A tyrosine on one strand of the target, a bacterial DUF4426 domain-containing protein, lay at the heart of the site, with further strands, short helices and loops around it. A 68-residue minibinder met this surface with two helices.

Target sequence: MKNLKNTLIWASAFFFLTLGAVSQAGSINKTSKEYADHIVYYNAFPTDSLPSQMTKQYGLKRSKNYAMINISVMEKGAGVPTGVKSQVTGQLKNLMGQSRALEFREIKEGQAVYYIAQIGVQSKEVVNFSIDIIPEGSKEKYEIKFSKKF

Starting binder sequence: DEDEDEEEEVEEYERFITRVVNSLRASGEYSREEIAAIAFNLYELMASAIKAGVAPRIRRFLLRLLSQ

In silico complex, binder last:
Amino acid sequence: MKNLKNTLIWASAFFFLTLGAVSQAGSINKTSKEYADHIVYYNAFPTDSLPSQMTKQYGLKRSKNYAMINISVMEKGAGVPTGVKSQVTGQLKNLMGQSRALEFREIKEGQAVYYIAQIGVQSKEVVNFSIDIIPEGSKEKYEIKFSKKF
Amino acid sequence: DEDEDEEEEVEEYERFITRVVNSLRASGEYSREEIAAIAFNLYELMASAIKAGVAPRIRRFLLRLLSQ
Repeated sequence: MKNLKNTLIWASAFFFLTLGAVSQAGSINKTSKEYADHIVYYNAFPTDSLPSQMTKQYGLKRSKNYAMINISVMEKGAGVPTGVKSQVTGQLKNLMGQSRALEFREIKEGQAVYYIAQIGVQSKEVVNFSIDIIPEGSKEKYEIKFSKKF
Repeated sequence: DEDEDEEEEVEEYERFITRVVNSLRASGEYSREEIAAIAFNLYELMASAIKAGVAPRIRRFLLRLLSQ
């Protein structure tokens, strides 16, 4: 009974921490991050999951072994968020610590500005992204880190 | 032929957007407003690749999906 009671306390503490972690785990790799003056949207998709016209337009290889990463920096303010030109650099690392640079290109669509990169990935590979963003007119550098299993 | 190609294009975009919105909802970590903002941000990225006659259909689909 003591061991079961200690297990329940541990399970309750673990459940309480897991509930917090589950809330964060359900958003551990959120696709947006809010800053004082900006919101950064970030996603990575296998290119074979993208609409075919999108991959044609952007010259992406449709494959489970390629991913598209997109970054969008939006300015906060009265009314509608507006895209912000930014300096975007980044890399991905595998679990062995081998890193590869991401090459982003800028895409402007109406009021929005996007930065997309394509990179090779392996099926079921866990990849850690590390992305640095310097919005134009900002003195801050934003650091976005997220993991994706392909 | 042209109608079939357009419907295939619409289906691809609708499937992609549905998958994104459903994934965000299932996480339990996003408000309705956050999901809408994320989904529209992705829609705008896709809009340059969408045929002009198709884009309004995809936008209306997204609005209906978000209202659910």

Every structure and every effect on binding came from computational prediction, not from measurement. At the start, the binder's first helix lay against target Phe45 and the stretch from Ser49 to Gln53. Its second helix crossed target Tyr41, Met54, Tyr58 and the central tyrosine, Tyr114. Each round edited the best design so far.

## Round 1: position 38

The binder carrying Ile38→Thr was predicted to match the starting design. In the second helix, isoleucine had packed against target Tyr41, whereas threonine hydrogen-bonded to target Thr31. The new polar contact may have offset the lost packing. The edit was not kept.

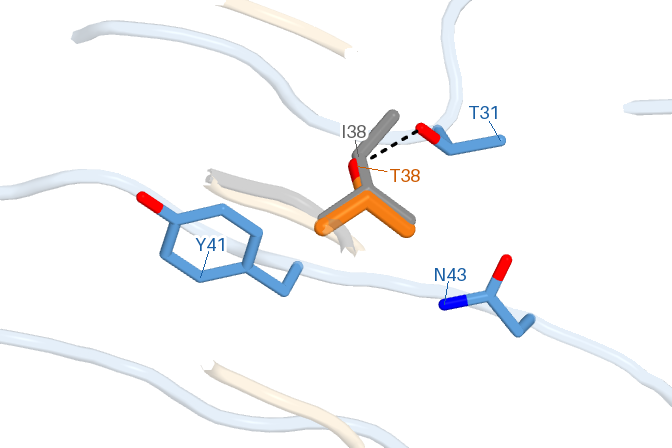
Ile38→Thr near target Thr31 and Tyr41, with the old side chain in gray, the new one in orange and target residues in blue. Only one of the repeated predictions is pictured each time, with dashes for its possible hydrogen bonds; a bond that most other predictions lack is treated as absent in the text.

## Round 2: position 30

With Tyr30→Trp, predicted binding fell sharply, and the edit was dropped. The tyrosine, in the loop between the helices, had rested on target Lys30 and hydrogen-bonded to the backbone of target Thr31. The variant could not be placed reliably, perhaps because tryptophan was too bulky for this spot.

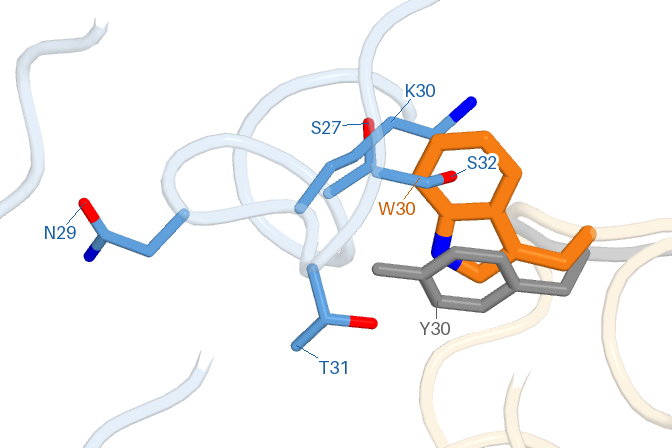
Tyr30→Trp overlaid on the earlier pose, beside target Asn29, Lys30 and Thr31.

## Round 3: positions 16, 24, 27 and 44

The computed outcome of Phe16→Asn, Leu24→Phe, Ser27→His and Glu44→Leu was a large loss, and the set was discarded. Binder Phe16 had packed against target Phe45, Leu50 and Pro51, and Glu44 against target Tyr114; the other two positions had made little or no contact. No dependable pose emerged. Putting asparagine against a hydrophobic patch was a plausible cause, though not tested alone.

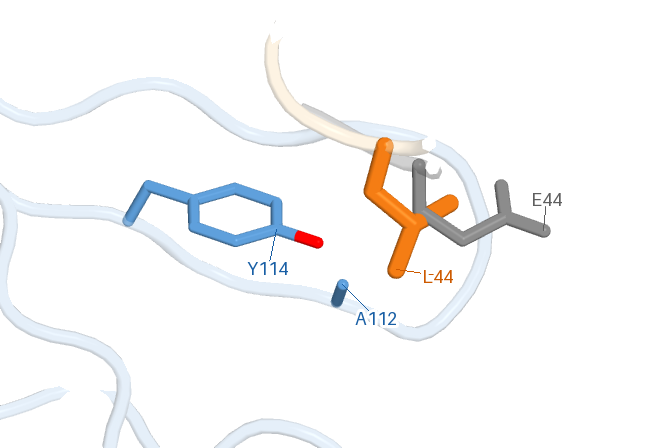
Glu44→Leu overlaid on the earlier pose, near target Ala112 and Tyr114.

## Round 4: position 44

In the modelled complex, the Glu44→Arg variant bound more favorably than the starting design and became the best design so far. Glutamate had lain against target Tyr114. Arginine instead packed on target Pro81 and Ala112 and hydrogen-bonded to the Pro81 backbone. Its length and donor groups probably let it engage a loop that glutamate had missed.

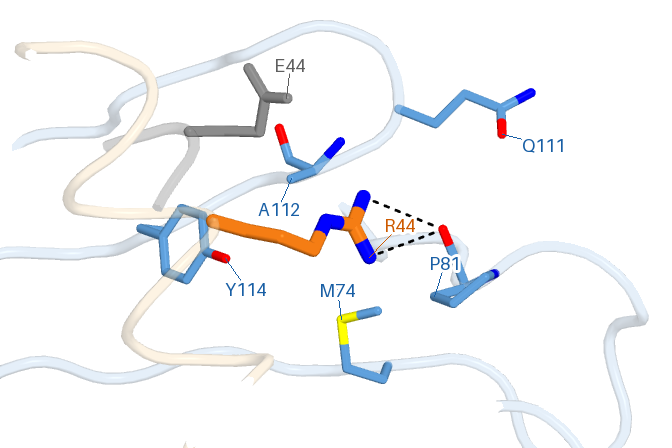
Glu44→Arg among target Pro81, Ala112 and Tyr114.

## Round 5: positions 30, 38, 40 and 42

A binder with Tyr30→Phe, Ile38→Val, Phe40→Tyr and Leu42→Gly was predicted to fall far short of the best design so far and was set aside. Its placement was uncertain. The edits removed the Tyr30 hydroxyl, shortened the side chain facing target Tyr41 and deleted the one at position 42 that touched target Phe45; Phe40 had made no lasting contact. Glycine may also have weakened the helix, but the effects could not be separated.

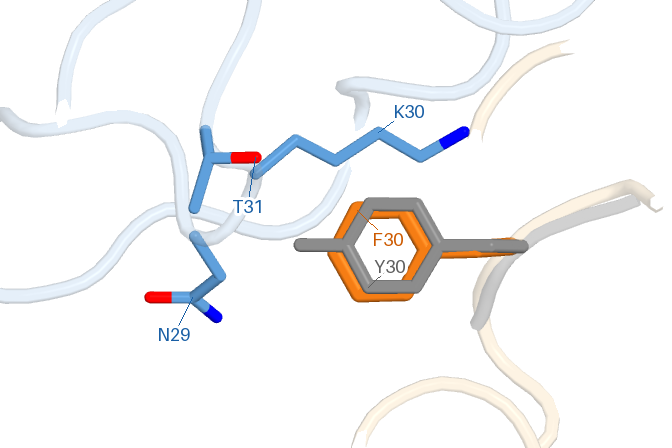
Tyr30→Phe overlaid on the earlier pose, next to target Asn29, Lys30 and Thr31.

## Round 6: position 48

Ser48→Leu improved predicted binding and was carried forward with Arg44. Serine had hydrogen-bonded to target Tyr58 and touched target Glu109. Leucine gave up the bond but packed against both Glu109 and target Tyr114. Nearby, binder Asn41 gained packing on Tyr114 and Ala49 on Tyr58, while Leu45 lost its backbone hydrogen bond to Tyr114. Covering these rings apparently outweighed the lost bonds.

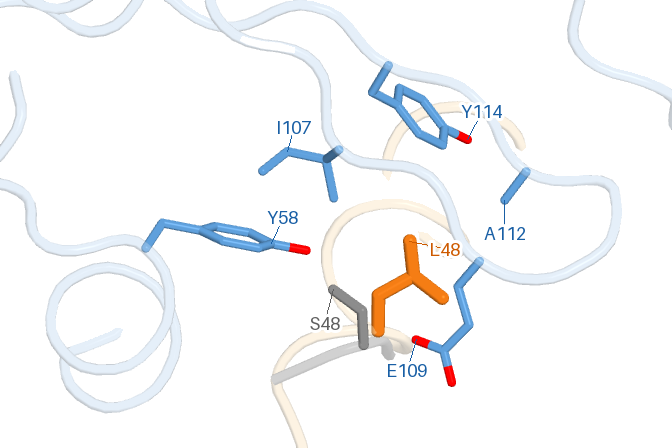
Ser48→Leu among target Tyr58, Glu109 and Tyr114.

## Round 7: positions 19, 34, 38 and 49

The predicted result of Arg19→Glu, Glu34→Ala, Ile38→Ala and Ala49→His was essentially no change, and none was kept. Binder Glu19 hydrogen-bonded to target Ser49, whose backbone arginine had bonded, and both new alanines contacted target Thr31. Binder His49 retained alanine's neighbors and added hydrogen bonds to target Gln53 and Tyr58. Binder residues 9, 13 and 30 lost contacts, so gains and losses may have cancelled.

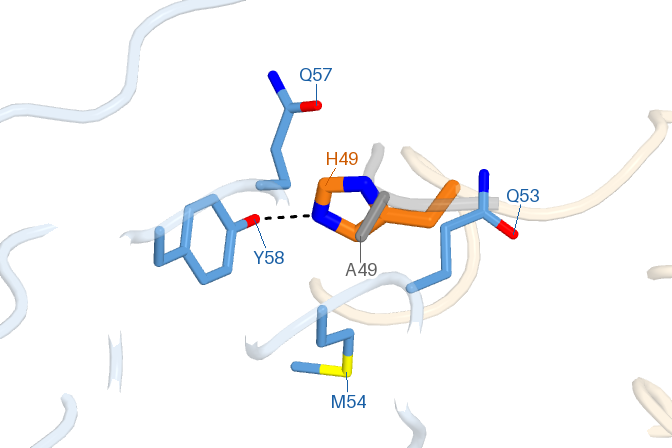
Ala49→His beside target Gln53, Met54, Gln57 and Tyr58.

## Round 8: position 23

The Ser23→Glu variant was modelled to bind about as well as the best design so far and was not adopted. Neither side chain at this first-helix position made a persistent contact with the target, which probably explained the indifference.

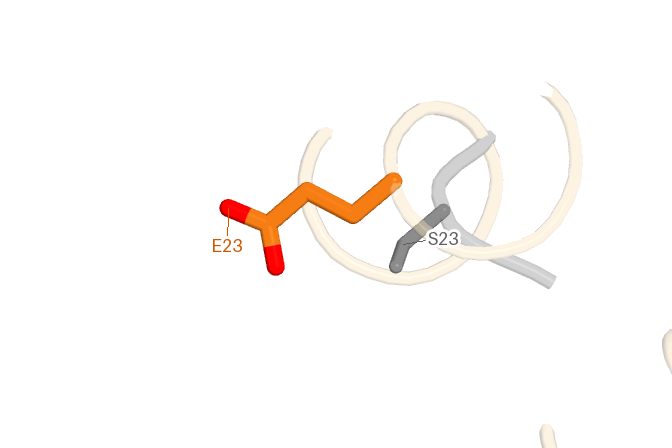
Ser23→Glu, with no target residue close enough to be drawn.

## Round 9: position 45

The binder bearing Leu45→Tyr was predicted to perform far worse than the best design so far and was dropped. Leucine had sat among target Met54, Tyr58, Asn70 and Tyr114. Tyrosine reached target Ile116 and hydrogen-bonded to target Ser72 and the Ile71 backbone. However, the pose shifted: packing on Tyr58 was lost, and binder Asn41 let go of Tyr114. Accommodating the hydroxyl may have pulled the helix out of place.

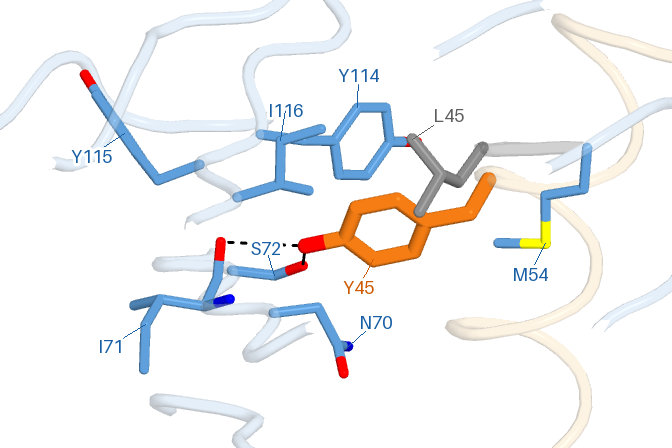
Leu45→Tyr among target Met54, Asn70, Ile71, Ser72, Tyr114 and Ile116.

## Round 10: positions 30, 37, 41 and 44

Together, Tyr30→Gln, Ala37→Pro, Asn41→His and Arg44→Gln greatly reduced predicted binding and were discarded. Binder Gln30 bonded to the backbone of target Asn29 instead of Thr31, and Pro37 still touched target Tyr41. Binder His41 reached target Met74 but lacked asparagine's hydrogen bond to target Ser72, while Gln44 left target Pro81 and Ala112 for Tyr114. Those losses or a proline within the helix could each have contributed.

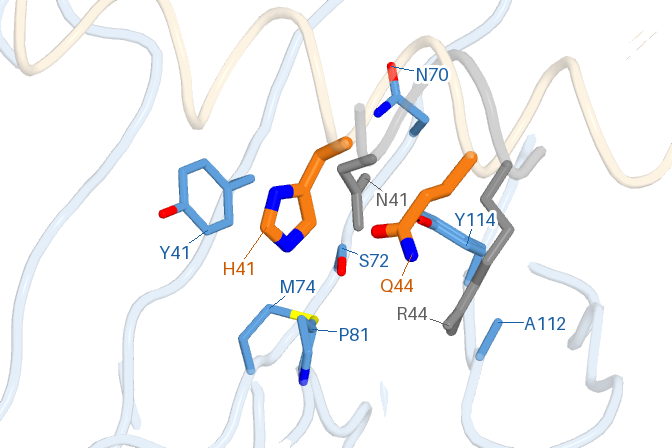
Asn41→His and Arg44→Gln near target Tyr41, Ser72, Met74, Pro81 and Tyr114.

## Round 11: position 45

The computed outcome of Leu45→Phe was a tie with the best design so far, so leucine stayed. Phenylalanine kept leucine's packing partners and added target Met68, Ile107 and Ile116, although binder Asn41 lost packing on target Tyr114. The pocket thus accepted a ring, suggesting that tyrosine's hydroxyl had been the difficulty. The contacts did not explain why fuller packing brought no gain.

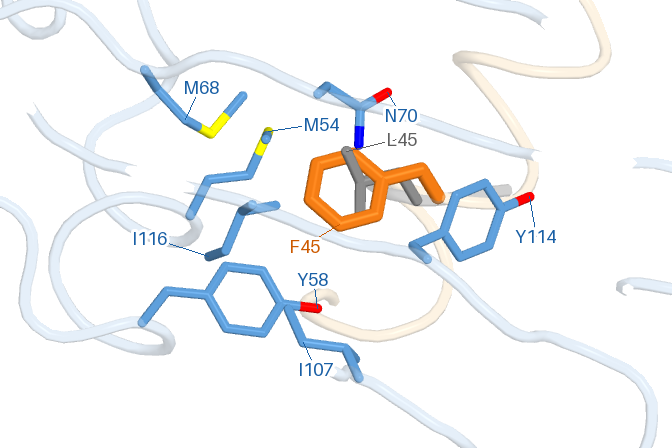
Leu45→Phe among target Met54, Tyr58, Met68, Ile107, Tyr114 and Ile116.

## Round 12: positions 12, 29, 37 and 44

In the model, the variant with Glu12→Arg, Glu29→Asn, Ala37→Ile and Arg44→Asn bound far less favorably and was not retained. Binder Glu12 had hydrogen-bonded to target Ser52, Glu29 had bonded to target Lys30, Ala37 had lain against target Tyr41, and Arg44 had reached target Pro81. With all these disturbed and no trustworthy pose, the loss could not be assigned to one edit.

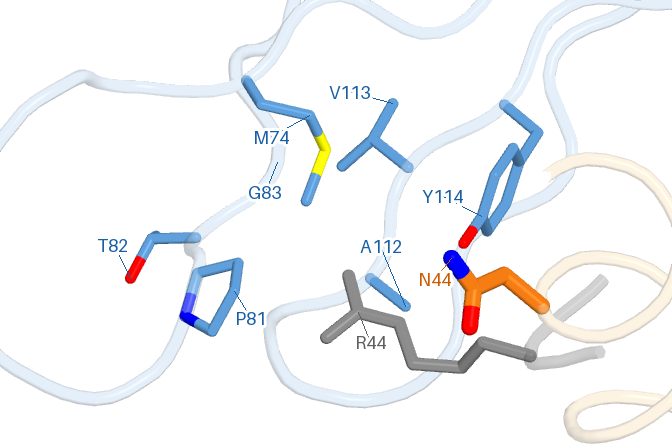
Arg44→Asn near target Pro81, Ala112 and Tyr114.

## Round 13: position 13

The binder with Tyr13→Ser was predicted to lag far behind the best design so far and was dropped. Tyrosine had packed against target Pro51 and Gln53 and hydrogen-bonded to the backbone of target Met54. Serine was probably too short to do either, and the binder could no longer be positioned reliably.

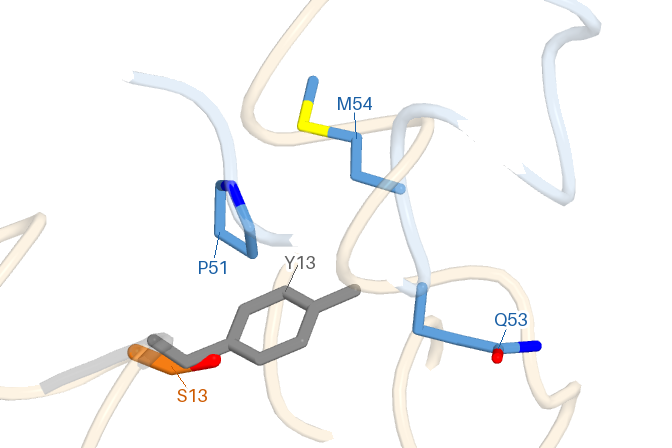
Tyr13→Ser overlaid on the earlier pose, beside target Pro51, Gln53 and Met54.

## Round 14: position 44

Arg44→Pro lowered predicted binding steeply, and arginine was retained. Proline touched target Ala112 and Tyr114 but no longer reached target Pro81. Binder Asn41 and Leu48 also lost packing on Tyr114, and Ala49 on target Tyr58. These wider losses suggested that proline, which lacks a backbone hydrogen-bond donor, had distorted the second helix.

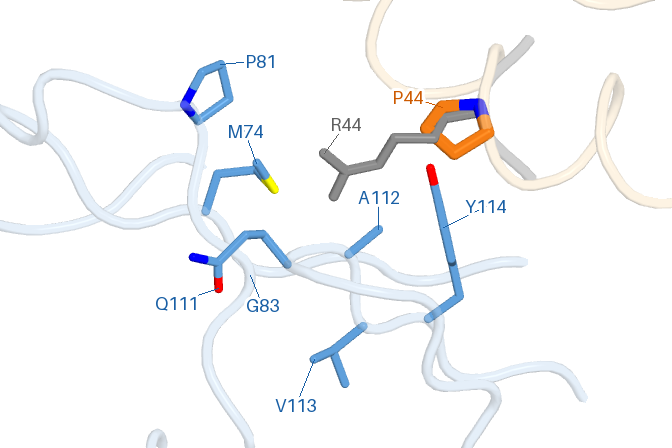
Arg44→Pro near target Pro81, Ala112 and Tyr114.

## Round 15: positions 9, 30, 45 and 50

The predicted outcome of Glu9→Asn, Tyr30→Gln, Leu45→Phe and Ile50→Ala was an improvement, and all four were carried forward. Binder Asn9 and Ala50 largely withdrew from target Gln53. Binder Gln30 still packed on target Lys30, without tyrosine's hydrogen bond, and binder Phe45 again extended to target Met68, Ile107 and Ile116. Because Leu45→Phe alone had been neutral, the gain presumably involved the other edits, though the contacts did not show how.

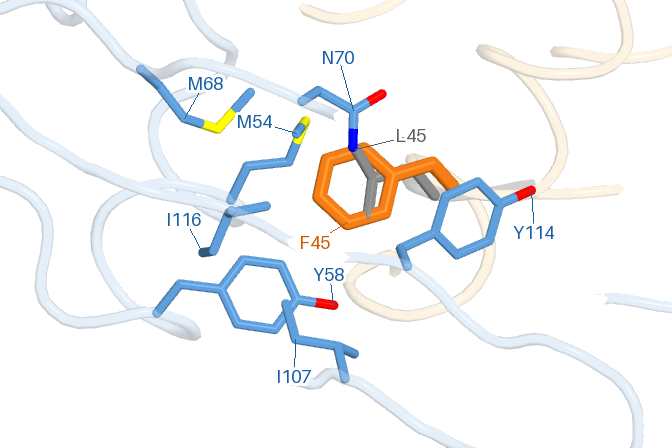
Leu45→Phe surrounded by target Met54, Tyr58, Met68, Ile107, Tyr114 and Ile116.

## Round 16: positions 16, 29, 41 and 51

The variant combining Phe16→His, Glu29→Met, Asn41→Met and Lys51→Asn was modelled to bind much less favorably and was discarded. It yielded no reliable pose. Binder Glu29 and Lys51 had touched target Asn29 and Gln53, respectively. Likelier causes, neither isolated, were the more polar ring facing target Phe45 and the loss of the Asn41 hydrogen bond to target Ser72.

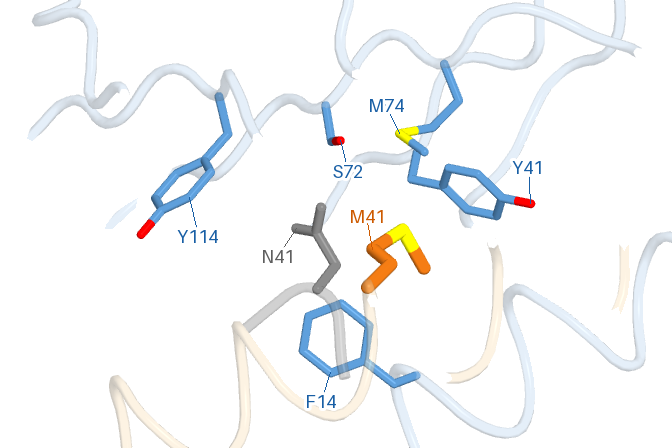
Asn41→Met near target Tyr41, Ser72, Met74 and Tyr114.

## What the predictions favored

The best design overall came from round 15 and carried Glu9→Asn, Tyr30→Gln, Glu44→Arg, Leu45→Phe, Ser48→Leu and Ile50→Ala. It was predicted to bind far better than the starting design, with a confidently modelled interface.

Final binder sequence: DEDEDEEENVEEYERFITRVVNSLRASGEQSREEIAAIAFNLYRFMALAAKAGVAPRIRRFLLRLLSQ

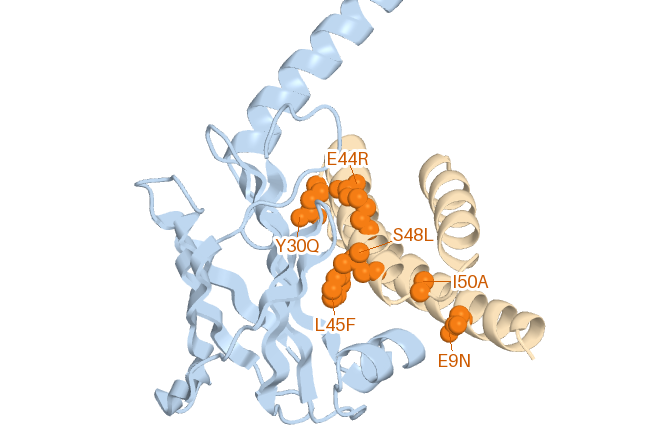
The whole final complex, with the target in pale blue, the binder in pale orange and side chains that differ from the start as orange spheres.

The predictions favored a second helix fitted closely around target Tyr114, with arginine at binder position 44 reaching target Pro81 and leucine at 48 covering Tyr114 and Glu109. Position 45 suited leucine or phenylalanine in the pocket lined by target Met54 and Tyr58. On the first helix, they favored a large side chain such as Tyr13 against target Pro51. Binder Phe16 on the hydrophobic patch, Glu12 bonding to target Ser52 and Asn41 bonding to target Ser72 also appeared worth keeping, although they were changed only alongside other residues.

Positions 23 and 38 tolerated the single edits tried, and glutamine served at 30 in the final combination. The predictions disfavored tryptophan at 30, serine at 13, proline at 44 and tyrosine at 45, where new hydrogen bonds did not make up for a shifted pose.